The target is an Immunity protein 35 domain-containing protein.

Target sequence: MTSSDHLLGLIKNIPEIDLLLRSSFGFDIWRTHYGDGLRLASGSPLEPIAGESAGGAYFLCAEQDGRRPVVFASSEGEGGLIADDLADALEIIIGLEWQDCLGFSGGGDVEVMQVSTQHFERSRDKHNPEIFKEGARVAAALSLRVLPLPELVIRLHEAASRTEPDYVVTTDDGDVYDPPFGEHSEPRHGGWR

Starting minibinder sequence: MSFEEELEEIMEDLDNVDPEEFIEFVKRFDLTKEQRKRVKEVWVLLLRKEVARRRARRRRRAR

All structures and effects on binding described here are computational predictions, not measurements.

## Variant 1

K27→R + W43→F + V51→I moves predicted binding to the target upward. On binder helix 2, R27 keeps the lysine's hydrogen bond to target S123 and also rests against H127. On helix 3, F43 retains the tryptophan's packing with target F104 and F120 but gives up S116 and H119, while I51 touches the same target residues as the valine: E111, V112 and V115. Binder R48 gains a salt bridge to target D109 and contact with V112.

A single ring may be enough for the target's two phenylalanines, but no change can be credited separately. All three are carried forward as the working design.

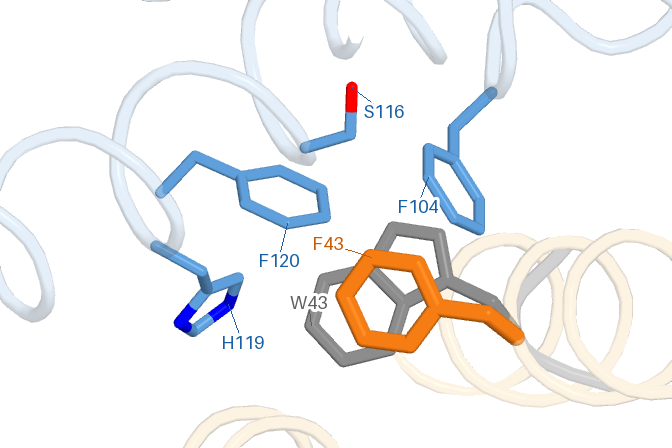
W43→F beside target F104, S116, H119 and F120, with the old side chain gray, the new one orange and target residues blue. In every panel, a dashed line is a polar contact in that particular model; the description keeps to bonds found in a majority of the models.

## Variant 2

The E34→N + K40→W + R48→I variant's predicted affinity decreases sharply, and the changes are dropped. All lie on binder helix 3. In the working design, E34 has no stable target contact, whereas K40 pairs with target E78 and lies against F104. Binder R48 engages target D109, V112 and the G106 backbone.

The variant cannot be placed reliably on the target, so its contacts are unknown. Removing two positive charges that face acidic residues is a plausible cause, as is the tryptophan's bulk.

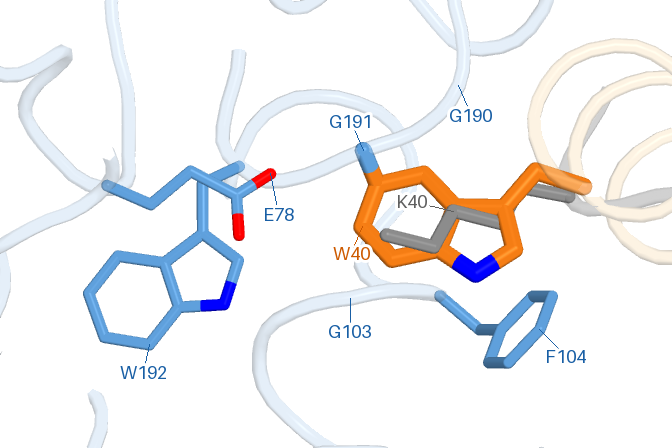
K40→W with target E78, G103, F104 and W192.

## Variant 3

Set against the working design, the K33→Y variant is indistinguishable in modelled binding. The helix 3 lysine hydrogen-bonds to the backbone of target E76. The tyrosine turns to another target loop, bonding to the R188 and G190 backbones and leaning on H189 and G190. The exchange appears to be an even one, and K33 stays.

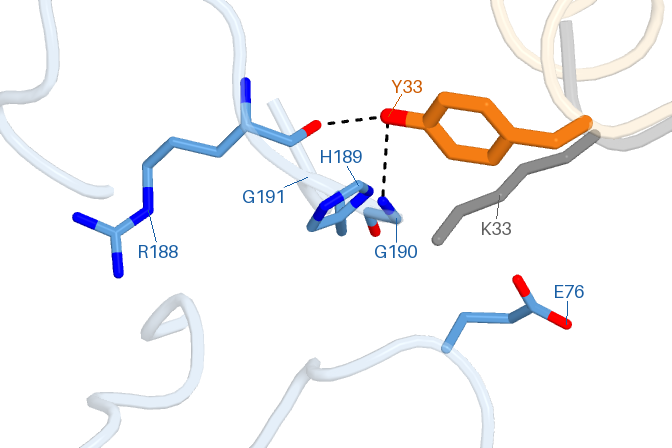
K33→Y with target E76, R188, H189 and G190.

## Variant 4

After R58→Y, the expected affinity is about the same. The arginine, late in binder helix 3, forms a salt bridge with target E111, while the neutral tyrosine finds no lasting partner. This bridge seems dispensable, perhaps because binder R55 also pairs with that glutamate. The change is not kept.

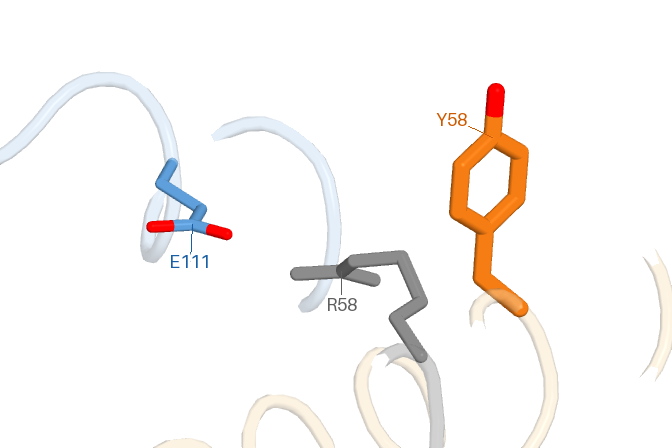
R58→Y with target E111.

## Variant 5

With K37→L + K40→Y + I51→A, the binder's computed hold on the target is far looser. Of these helix 3 residues, K37 has no persistent contact, K40 meets target E78 and F104, and I51 covers target E111, V112 and V115. No dependable bound arrangement emerges for the variant, which is set aside.

Tyrosine cannot form the salt bridge, and alanine offers much less nonpolar surface. As in variant 2, an aromatic residue replaces K40, but the accompanying changes prevent assigning the loss to that position.

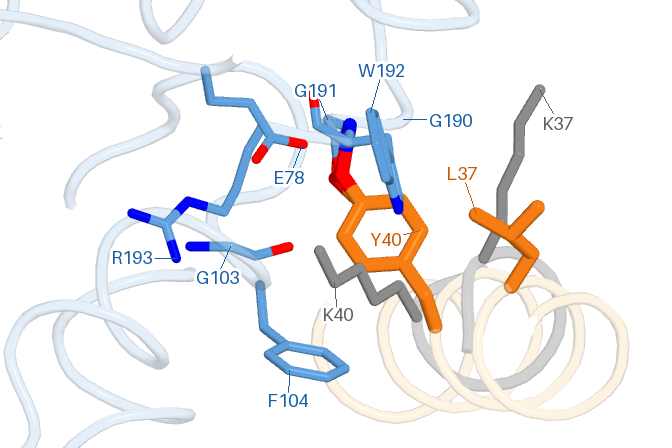
K40→Y and K37→L with target E78, F104, W192 and R193.

## Variant 6

E20→D shifts predicted binding upward and joins the working design. On binder helix 2, the aspartate preserves the hydrogen bond to target H119 and the salt bridge to R122, though it loses the glutamate's packing against both. Nearby, binder E24 comes to rest on target K126 and H127, and binder R27 switches its hydrogen bond from target S123 to H127. The shorter acid may let this helix settle more favorably while keeping its charge pairing.

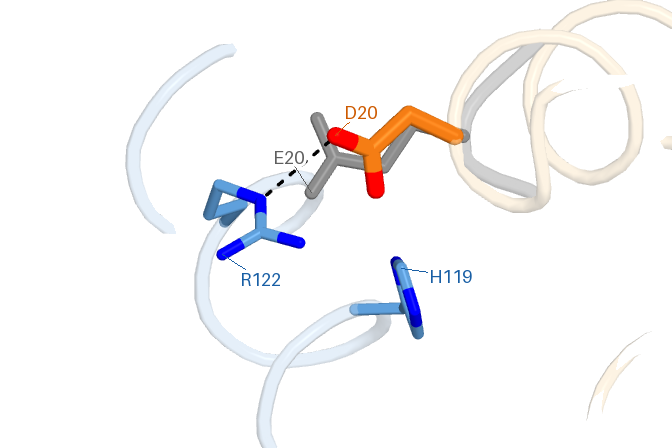
E20→D with target H119 and R122.

## Variant 7

The R36→K variant's predicted affinity is essentially maintained. The helix 3 arginine forms a salt bridge with target E76, which the shorter lysine does not sustain despite its equal charge. Elsewhere, binder D20 gains packing against target R122. The lost bridge appears to contribute little, and the working design retains R36.

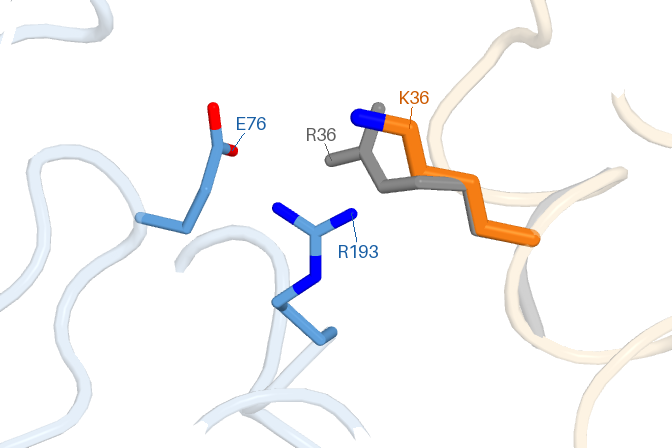
R36→K with target E76 and R193.

## Variant 8

Compared with the working design, the D20→H + E24→L + R54→M variant is far inferior in modelled binding and is discarded. On binder helix 2, H20 touches target R122 and S123 and bonds to K126, but forfeits the R122 salt bridge and the H119 hydrogen bond. Binder L24 loses the glutamate's contacts with target S123, K126 and H127, and binder R27 retreats from target H127 to S123. On helix 3, M54 still meets target V115 but lacks the arginine's hydrogen bond to Q118.

Removing two acids opposite a basic, polar stretch of the target probably matters, although the three effects are not separated.

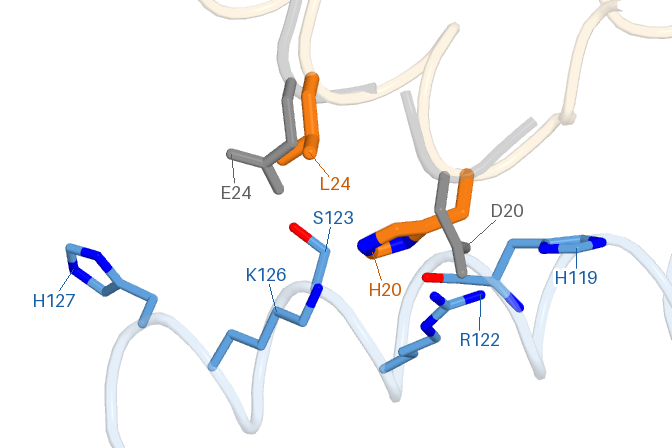
D20→H and E24→L with target H119, R122, S123, K126 and H127.

## Variant 9

After L47→I, the computed affinity is higher, and the change is adopted. At this helix 3 position, both isomers sit against target V112, V115 and S116. Binder F43 gains contact with target S116, while binder E24 loses its hydrogen bond to target S123. Branching closer to the backbone may fit this largely nonpolar patch better, though the contacts alone do not explain the gain.

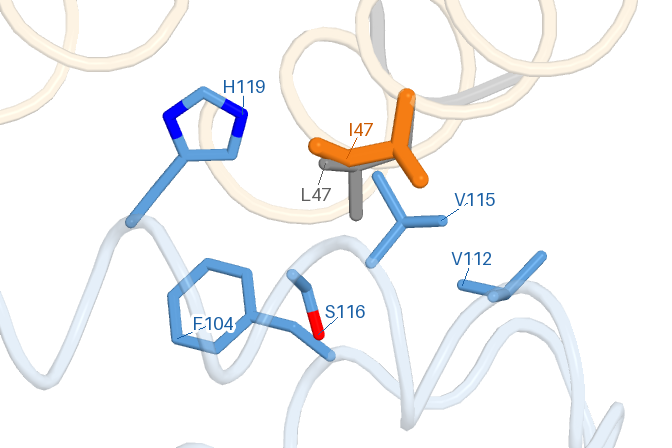
L47→I with target F104, V112, V115, S116 and H119.

## Variant 10

R36→K, now made alongside I47, leaves the predicted hold neither tighter nor looser. The salt bridge to target E76 again disappears, with no steady contact in its place. This supports the view that the pairing is not essential, and the lysine is not carried forward.

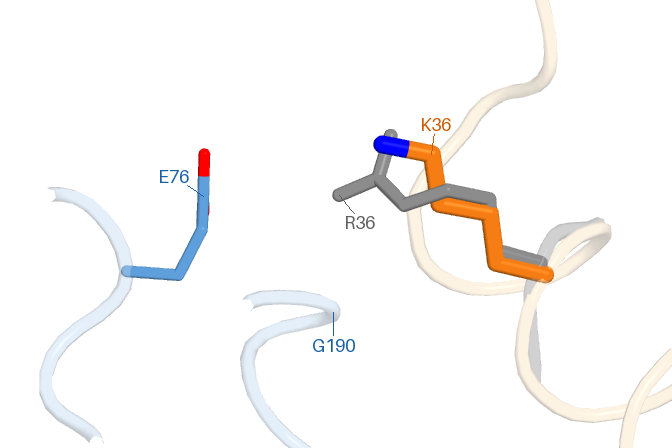
R36→K with target E76 and G190.

## Variant 11

V44→T produces no clear shift in predicted binding. The helix 3 valine lies against target loop residues F104 and G106, whereas threonine, similar in shape but more polar, only grazes G106. The reduced packing seems to be tolerated, but offers no advantage, and V44 remains.

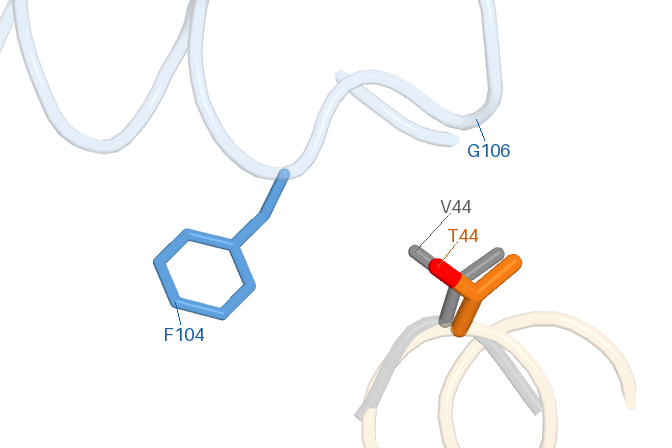
V44→T with target F104 and G106.

## Variant 12

The R36→F variant's expected affinity holds about level. The binder trades its salt bridge with target E76 for contact between the new ring and target F104. Since lysine does about as well here without any stable partner, neither interaction seems decisive. R36 is retained.

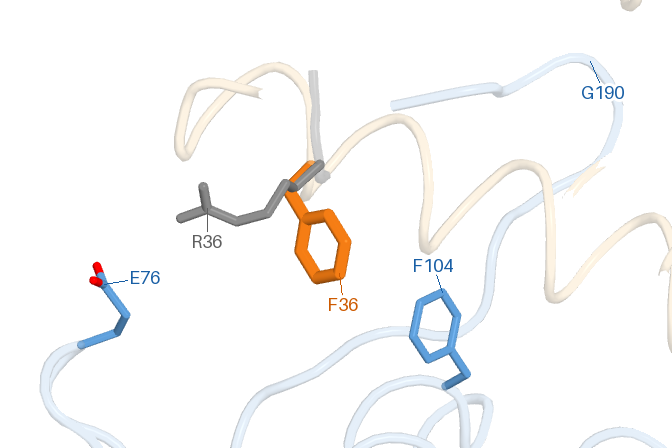
R36→F with target E76, F104 and G190.

## Variant 13

The K33→N variant cannot be told apart from the working design in modelled binding. By this stage binder K33 has no consistent target contact, and the asparagine merely brushes target E76. Binder R36 loses its bridge to that glutamate, again without evident cost. The change is not adopted.

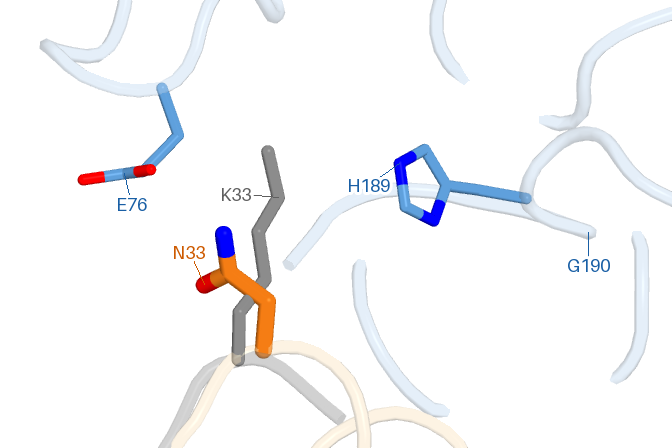
K33→N with target E76, H189 and G190.

## Variant 14

After I47→V, the predicted affinity is much the same. The smaller valine still reaches target V112, V115 and S116, and binder F43 adds contact with target H119. Valine shares isoleucine's branching at the β-carbon, consistent with shape mattering more than size at this position. The working design keeps I47.

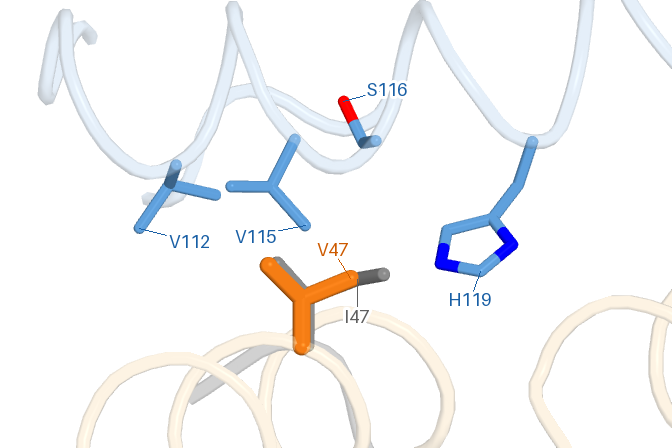
I47→V with target V112, V115, S116 and H119.

## Variant 15

With V44→I, the binder's computed hold neither tightens nor loosens appreciably. Isoleucine meets target F104 and G106 just as valine does, while binder K40 loses contact with target G103. The extra carbon finds no new partner, and V44 stays.

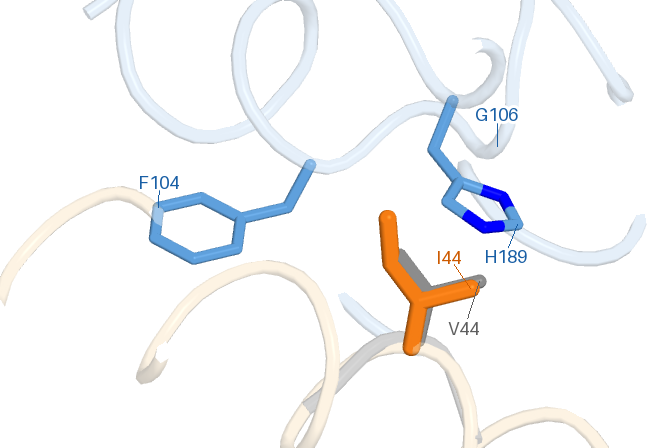
V44→I with target F104, G106 and H189.

## Final design and target preferences

The best design is variant 9, which carries E20→D + K27→R + W43→F + L47→I + V51→I and is predicted to bind far better than the starting minibinder.

Final sequence: MSFEEELEEIMEDLDNVDPDEFIEFVRRFDLTKEQRKRVKEVFVLLIRKEIARRRARRRRRAR

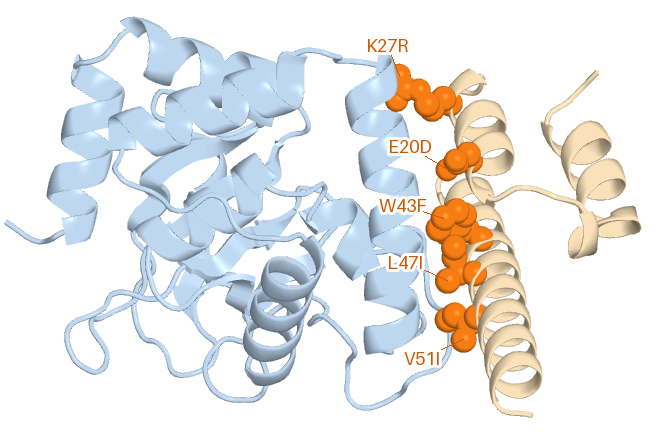
The final complex, with the target pale blue, the binder pale orange and side chains that differ from the start as orange spheres.

The predictions favor a nonpolar face on binder helix 3, with F43 against target F104 and F120, and I47 and I51 over target V112 and V115. At binder position 47, isoleucine outperforms leucine, and valine serves about as well as isoleucine. On helix 2 they favor polar residues: a short acid at position 20 for target H119 and R122, with binder E24 facing target K126 and binder R27 facing target H127.

Binder K40 and R48 appear worth keeping as long, positive side chains beside the target's loops, as does binder R54 opposite target Q118. The changes tried at binder positions 33, 36, 44 and 58 make little predicted difference. The combinations to avoid are those that pair an aromatic residue at position 40 with loss of R48 or I51, or that remove the helix 2 acids along with R54, although each change's share in those losses remains unresolved.